Substitutions in a minibinder against a sterol carrier protein

The target is a sterol carrier protein from Pseudomonadota.

Target sequence: MDLSIRVAFSAIDKLTVRAMTPEMFFDYLAVHINGEKAGNAKSVFNIDLGSDGGKYKLELENGVLNHTANAEAKDADTTIALNRATLNKIILKEETLKQAVDKGDAKITGNADKLNEMLGYMDKFEFWFDIVTP

Starting binder sequence: DNYPVSYDELKAMALNIVENLRKLAKKEAPEISPKVIDKAIDILEREVLKRFAELKKQKKTKYKSKMAMLIVLEIVRRLKNQ

Nothing here is measured in a laboratory: every structure and every effect on binding is a computed prediction.

1. Binder Glu74 lies against target Phe125, while binder Lys80 touches target Ser10 and forms a salt bridge with Asp13. What do p.Glu74Lys and p.Lys80Trp do together? The mutant ranks worse than the starting design, which remains the baseline. The binder shifts, with Lys74 still on target Phe125 and Trp80 against target Phe9, Ser10 and Asp13. Losing the salt bridge is a plausible cost, although the charge reversal at binder position 74 may also matter.

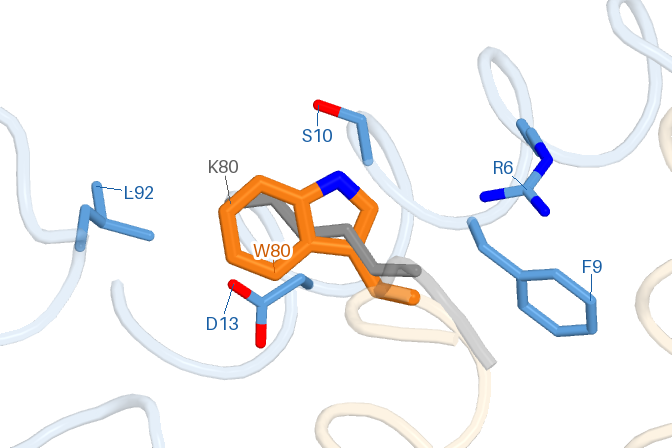
The p.Lys80Trp site, with the old side chain in gray, the new one in orange, and target Arg6, Phe9, Ser10, Asp13 and Leu92 in blue. The close-ups each come from a single predicted structure, whose polar contacts are dashed; the text follows the consensus of the predictions, so the two can differ.

2. The binder's terminal Gln82 touches target Met1 and makes a backbone hydrogen bond to target Arg6. How does p.Gln82Met fare? It is predicted to be deleterious. Methionine keeps both interactions, and binder Leu21 gains contact with target Ile12, so the contacts do not explain the result.

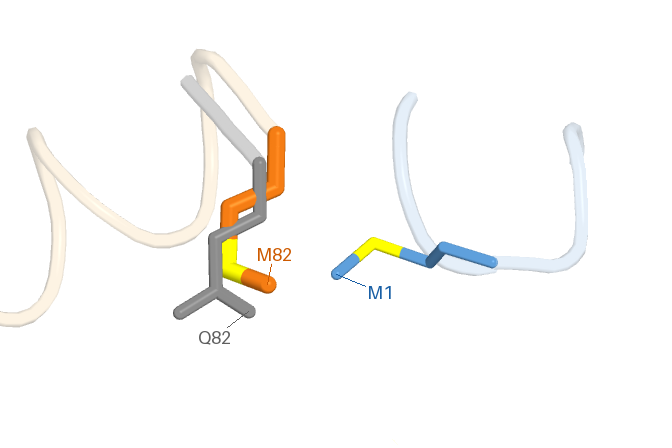
The p.Gln82Met site beside target Met1.

3. Binder Lys64, in a loop, has no lasting target contact, whereas Leu70 in helix 3 rests on target Tyr28 and Trp128. What follows from p.Lys64Arg with p.Leu70Glu? Weaker binding is predicted. The binder repositions and Glu70 meets target Phe129 instead, while Arg64 remains free. A charged carboxylate probably suits the aromatic patch less well than leucine does.

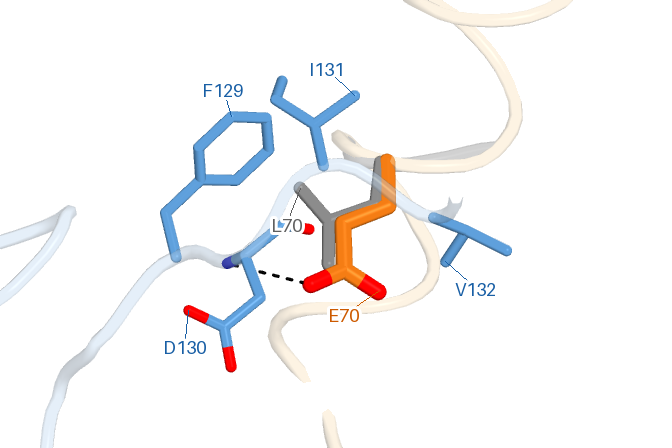
The p.Leu70Glu site near target Phe129, Asp130, Ile131 and Val132, with the old binder overlaid on the new pose.

4. Ala40 in binder helix 2 sits against target Phe9. What is the effect of p.Ala40Phe? The mutant ranks far worse, and no reliable bound arrangement emerges. There are no new contacts to read, but a likely explanation is that the ring cannot fit where a methyl group meets the target.

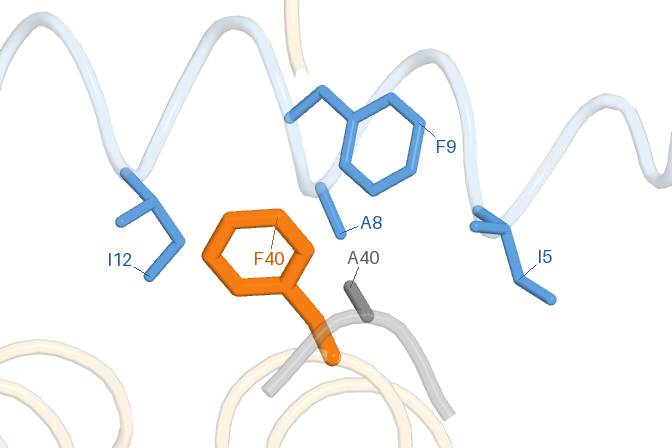
The p.Ala40Phe site with target Ile5, Ala8, Phe9 and Ile12.

5. Val76 in binder helix 3 contacts target Ile12 and Asp13. Does p.Val76Ala make a difference? It is predicted to be neutral and is not kept. Ala76 only grazes target Ile12 and Thr16. Binder Arg77 gains packing against target Ile91, while binder Leu21 loses target Thr16. Valine's extra bulk appears to contribute little overall.

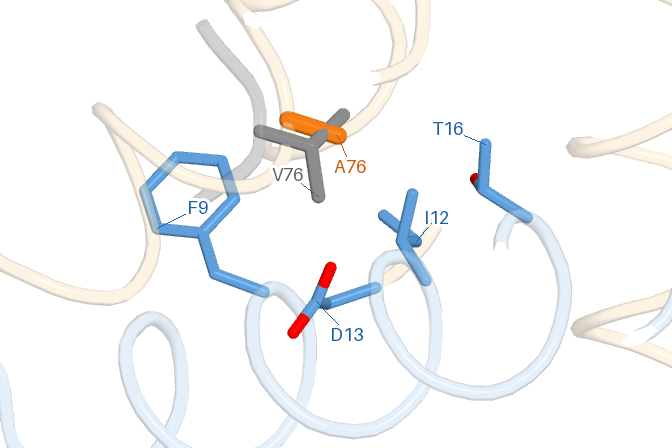
The p.Val76Ala site with target Phe9, Ile12, Asp13 and Thr16.

6. Binder Leu70 touches target Tyr28 and Trp128, and Leu73, a helical turn away, touches target Thr16, Met20 and Tyr28. What happens with p.Leu70Phe and p.Leu73Phe? This mutant is predicted to bind more tightly and becomes the baseline. Phe70 lies against target Asp27 and Tyr28, while Phe73 keeps leucine's partners and adds target Val17. Binder Lys66 and Ile71 lose their packing on target Asp27 and Trp128, respectively. The larger rings may cover the surface around target Tyr28 more fully, though neither can be credited alone.

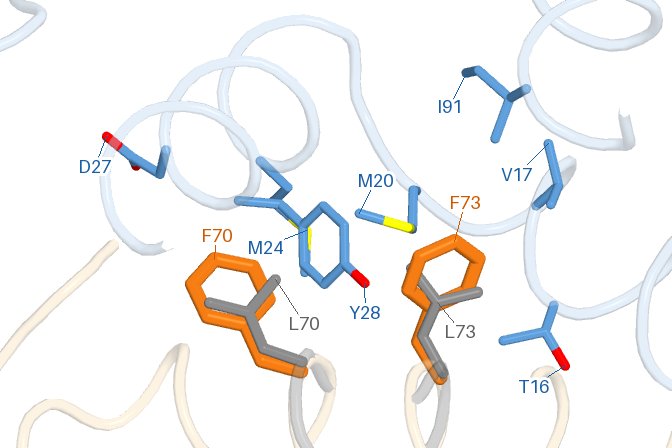
The p.Leu70Phe and p.Leu73Phe sites with target Thr16, Val17, Met20, Met24, Asp27, Tyr28 and Ile91.

7. In this baseline, Ile75 of binder helix 3 touches target Phe127. How does its isomer compare in p.Ile75Leu? The ranking is about the same, so isoleucine stays. Leu75 has no persistent partner, and binder Arg51 also leaves target Phe127, suggesting that contact with this ring matters little.

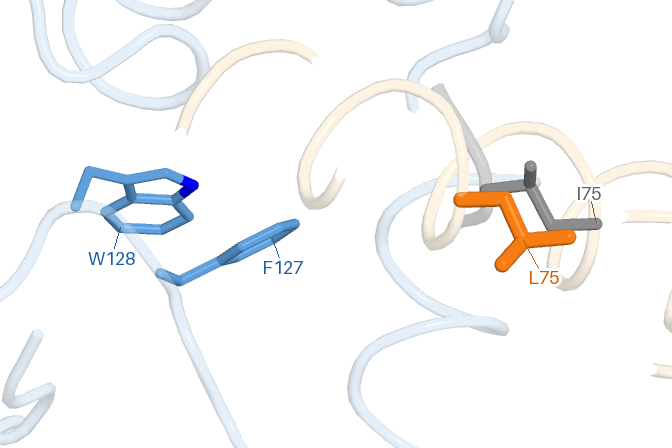
The p.Ile75Leu site with target Phe127 and Trp128.

8. Binder Glu28 touches target Leu15 and pairs with Arg18, and binder Phe73 contacts target Thr16, Val17, Met20 and Tyr28. Binder Lys80 lies along target Phe9 and Ser10, pairs with Asp13 and hydrogen-bonds to the Leu92 backbone. What comes of p.Glu28Ile, p.Phe73Ile and p.Lys80Tyr? The combination is predicted to be strongly deleterious. Ile28 keeps target Leu15 and Tyr80 touches target Ser10 and Asp13, but the salt bridges and hydrogen bond disappear, and Ile73 misses target Val17. Any of these losses could contribute.

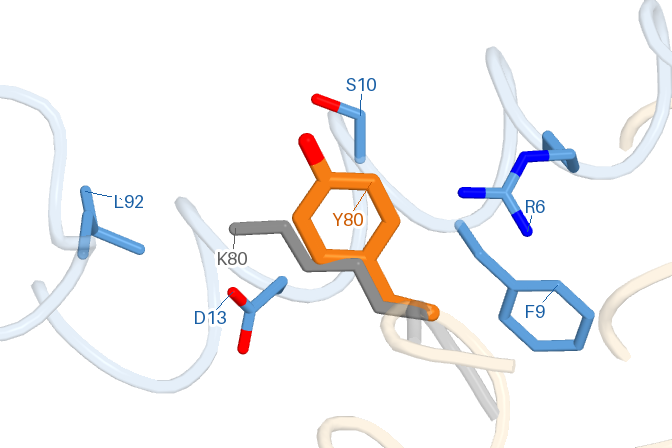
The p.Lys80Tyr site with target Arg6, Phe9, Ser10, Asp13 and Leu92.

9. Val36 in binder helix 2 touches target Ser4 and Ile5. In helix 3, Met69 touches target Thr16, Met20 and Met24, while Arg78 has no regular partner. How do p.Val36Thr, p.Met69Phe and p.Arg78Glu perform? The mutant ranks better, and all three substitutions join the baseline. Thr36 and Phe69 keep their predecessors' partners, and Glu78 stays off the target. A rigid ring may fit the target's methionines more snugly, but the contacts do not settle the cause.

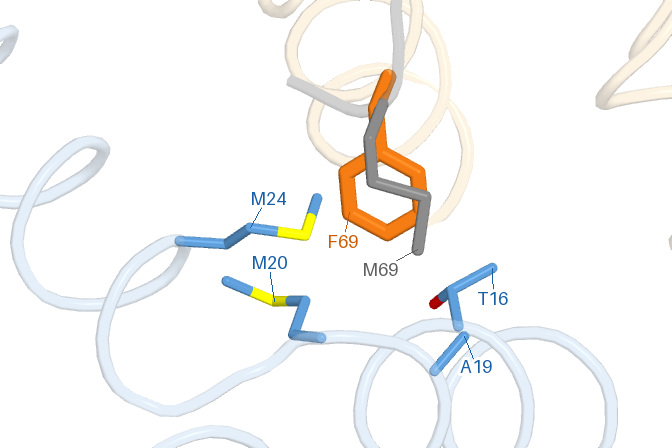
The p.Met69Phe site with target Thr16, Ala19, Met20 and Met24.

10. Binder loop residue Ile32 touches target Val7 and Ala8, binder Gln58 has no stable contact, and binder Glu74 now hydrogen-bonds to target Tyr28. What results from p.Ile32Thr, p.Gln58Thr and p.Glu74Trp? The mutant is predicted to bind more weakly. Thr32 loses target Val7, Thr58 remains free, and Trp74 spreads across target Tyr28, Val31, His32 and Trp128. That broader packing may not repay the lost hydrogen bond and the reduced nonpolar contact at the loop.

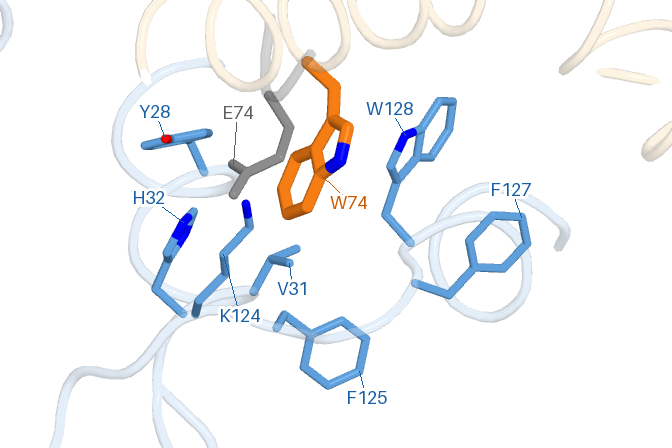
The p.Glu74Trp site with target residues including Tyr28, Val31, His32 and Trp128.

11. Binder Arg51 rests on target Trp128, Glu74 bonds to target Tyr28, and Lys80 engages target Ser10, Asp13 and the Leu92 backbone. What about p.Arg51Asn, p.Glu74Trp and p.Lys80Ser? Together they rank worse. Asn51 touches target Phe127, and Trp74 meets target Tyr28, Phe125 and Phe127. Ser80 hydrogen-bonds to the backbone of target Phe9 and touches Asp13, but cannot pair with its charge. The missing salt bridge and the lost bond to target Tyr28 are both plausible costs.

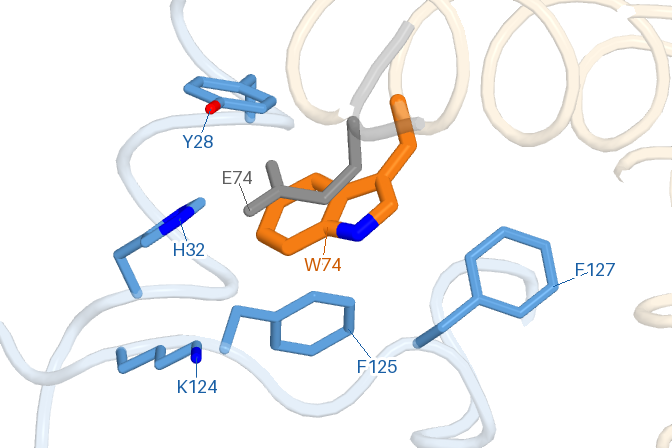
The p.Glu74Trp site with target Tyr28, His32, Lys124, Phe125 and Phe127.

12. In binder helix 1, Ala25 brushes target Ile12 and Leu15, and Glu28 touches target Leu15. In helix 3, Leu79 lies on target Phe9. Where do p.Ala25Ser, p.Glu28Pro and p.Leu79Phe lead? The set is predicted to be deleterious. Ser25 and Phe79 keep the same partners, but Pro28 loses the target. Proline lacks the backbone NH that helices use for hydrogen bonding, so it may also unsettle helix 1.

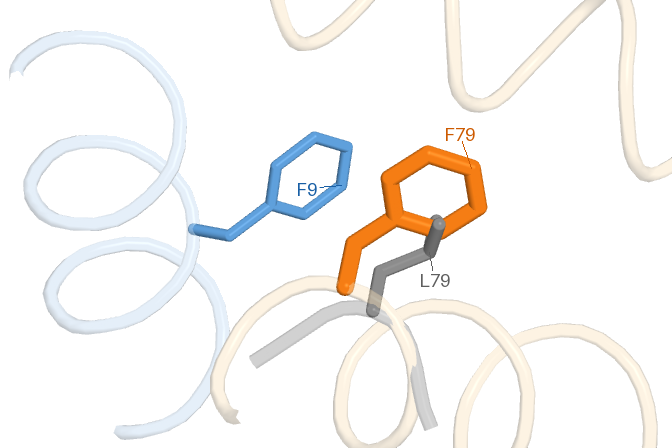
The p.Leu79Phe site beside target Phe9.

13. Binder Lys64 makes no consistent contact from its loop. What does p.Lys64Phe change? The predicted effect is neutral, and the baseline stands. Phe64 finds no partner either, probably because this side chain lies outside the interface.

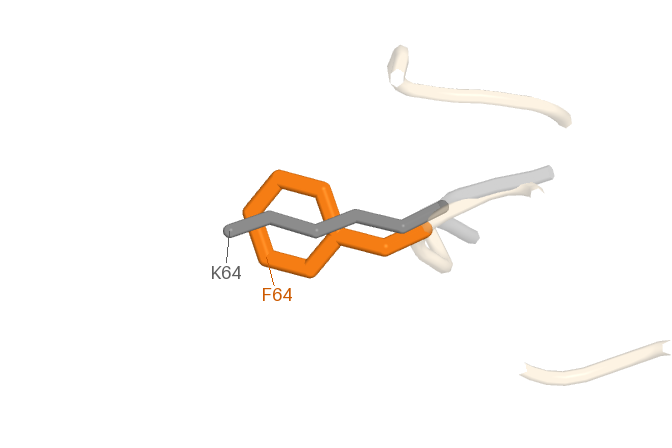
The p.Lys64Phe site, with no target residue near enough to draw.

14. Binder Val76 still touches target Ile12 and Asp13. How does a polar side chain do here, in p.Val76Asn? It ranks about level with the baseline and is not adopted. Asn76 keeps target Ile12 and hydrogen-bonds to the backbone of target Phe9. Taken with the alanine mutant, this suggests a position tolerant of modestly sized side chains, polar or not.

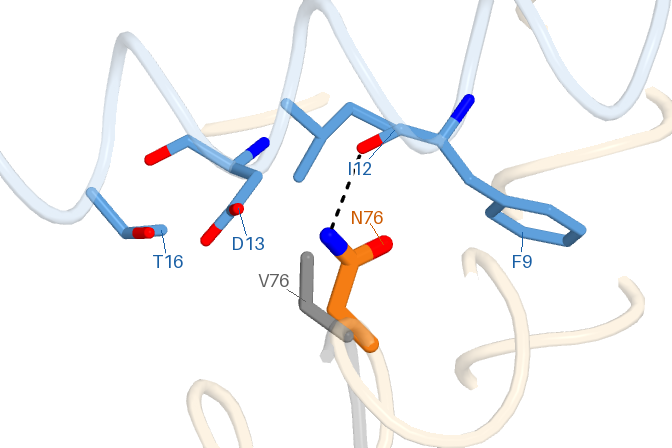
The p.Val76Asn site with target Phe9, Ile12, Asp13 and Thr16.

15. Glu54 in binder helix 2 has no sustained contact with the target. Does p.Glu54Asp matter? It is predicted to be neutral, so glutamate remains. Aspartate keeps the charge and is likewise unengaged, which probably leaves the interface undisturbed.

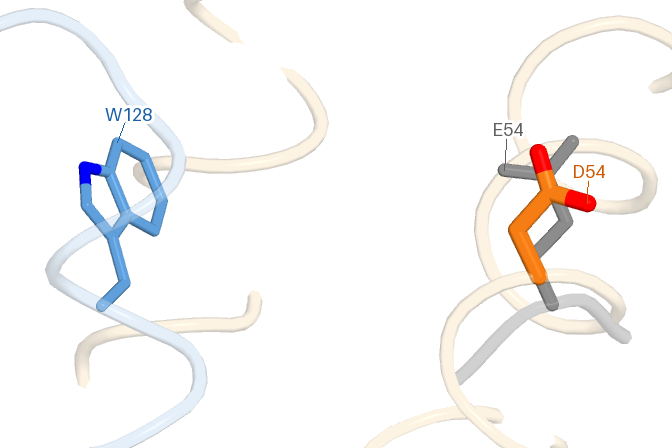
The p.Glu54Asp site with target Trp128.

16. Binder Ala25 lightly touches target Ile12 and Leu15, binder Gln58 has no settled partner, and binder Phe70 contacts target Asp27, Tyr28 and Val31. What is the result of p.Ala25Pro, p.Gln58Lys and p.Phe70Tyr? Much weaker binding is predicted, and the binder cannot be placed with confidence. Proline could disrupt helix 1, or the tyrosine hydroxyl could fit poorly at the interface, but the effects cannot be separated.

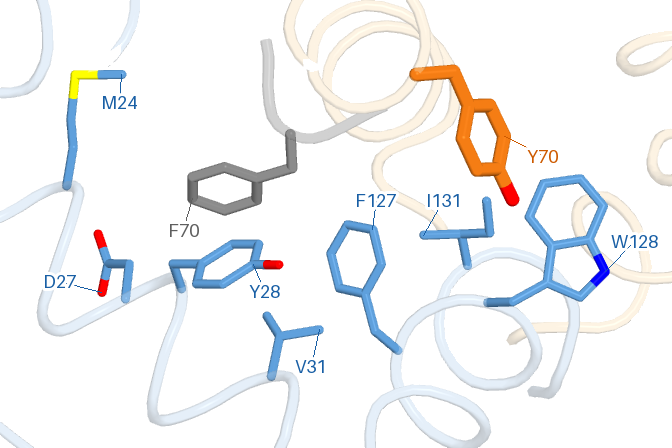
The p.Phe70Tyr site, overlaid on the baseline pose, with target residues including Met24, Asp27, Tyr28 and Val31.

17. Binder Ala40 and Leu79 both touch target Phe9, and binder Arg51 touches target Trp128. How do p.Ala40Lys, p.Arg51Tyr and p.Leu79Trp fare? The mutant ranks far worse and yields no trustworthy complex. Crowding around target Phe9 is a reasonable guess, since enlarging binder Ala40 alone has a similar outcome, though the other substitutions may contribute.

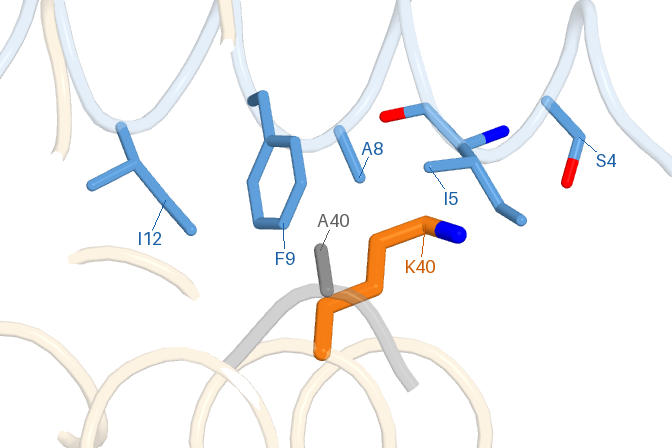
The p.Ala40Lys site with target Ser4, Ile5, Ala8, Phe9 and Ile12.

18. Lys66 in binder helix 3 forms a salt bridge with target Asp27. What happens with p.Lys66Asn? The substitution is predicted to be beneficial and is kept. Asn66 hydrogen-bonds to the same aspartate. Binder Leu21 gains target Leu15 and binder Phe69 gains target Ala19, while binder Lys80 loses its bond to the backbone of target Leu92. The shorter amide may let the binder settle closer while preserving a polar link.

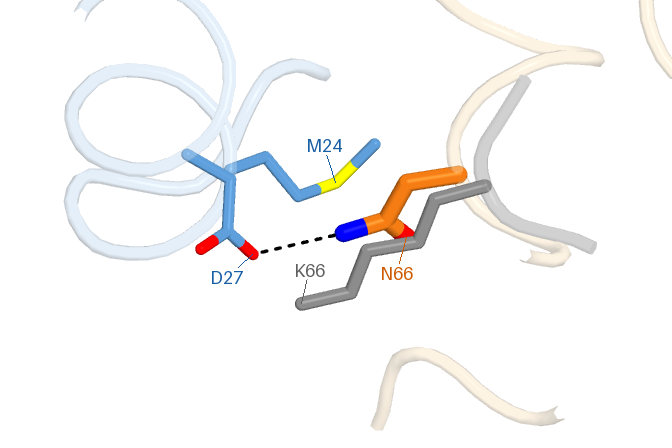
The p.Lys66Asn site with target Met24 and Asp27.

Mutant 18 is the best design overall and ranks far better than the start, with a confidently predicted interface. It carries p.Val36Thr, p.Lys66Asn, p.Met69Phe, p.Leu70Phe, p.Leu73Phe and p.Arg78Glu.

Final binder sequence: DNYPVSYDELKAMALNIVENLRKLAKKEAPEISPKTIDKAIDILEREVLKRFAELKKQKKTKYKSNMAFFIVFEIVRELKNQ

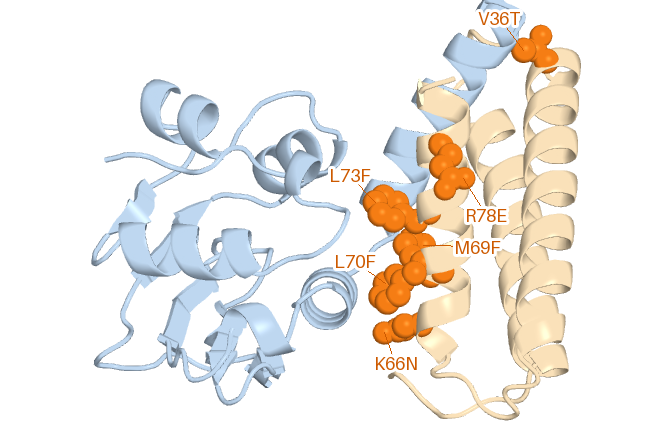
The whole final complex, with the target in pale blue, the binder in pale orange, and side chains that differ from the start as orange spheres.

Against this target, the predictions favor an aromatic face on binder helix 3, with Phe69, Phe70 and Phe73 covering the surface around target Thr16, Met20, Met24 and Tyr28. These rings arrive in combined mutants, so their separate contributions are unknown. The favored polar partners are binder Asn66 for target Asp27, binder Glu74 for target Tyr28, and binder Lys80 for target Asp13. Only the asparagine is tested alone, but every mutant replacing Glu74 or Lys80 ranks worse.

The predictions also favor keeping the small Ala40 of the binder against target Phe9. Nonpolar binder residues Leu21, Leu24, Ile32, Ile41, Ile43 and Leu79 line the same target helix in the best design, while binder positions 54, 64, 75 and 76 tolerate the single substitutions tried. The clearest thing to avoid is bulk at binder position 40, and methionine at 82 is also disfavored. With less certainty, the predictions argue against proline in helix 1, a negative charge at position 70, and giving up the polar links at 74 and 80 for larger rings.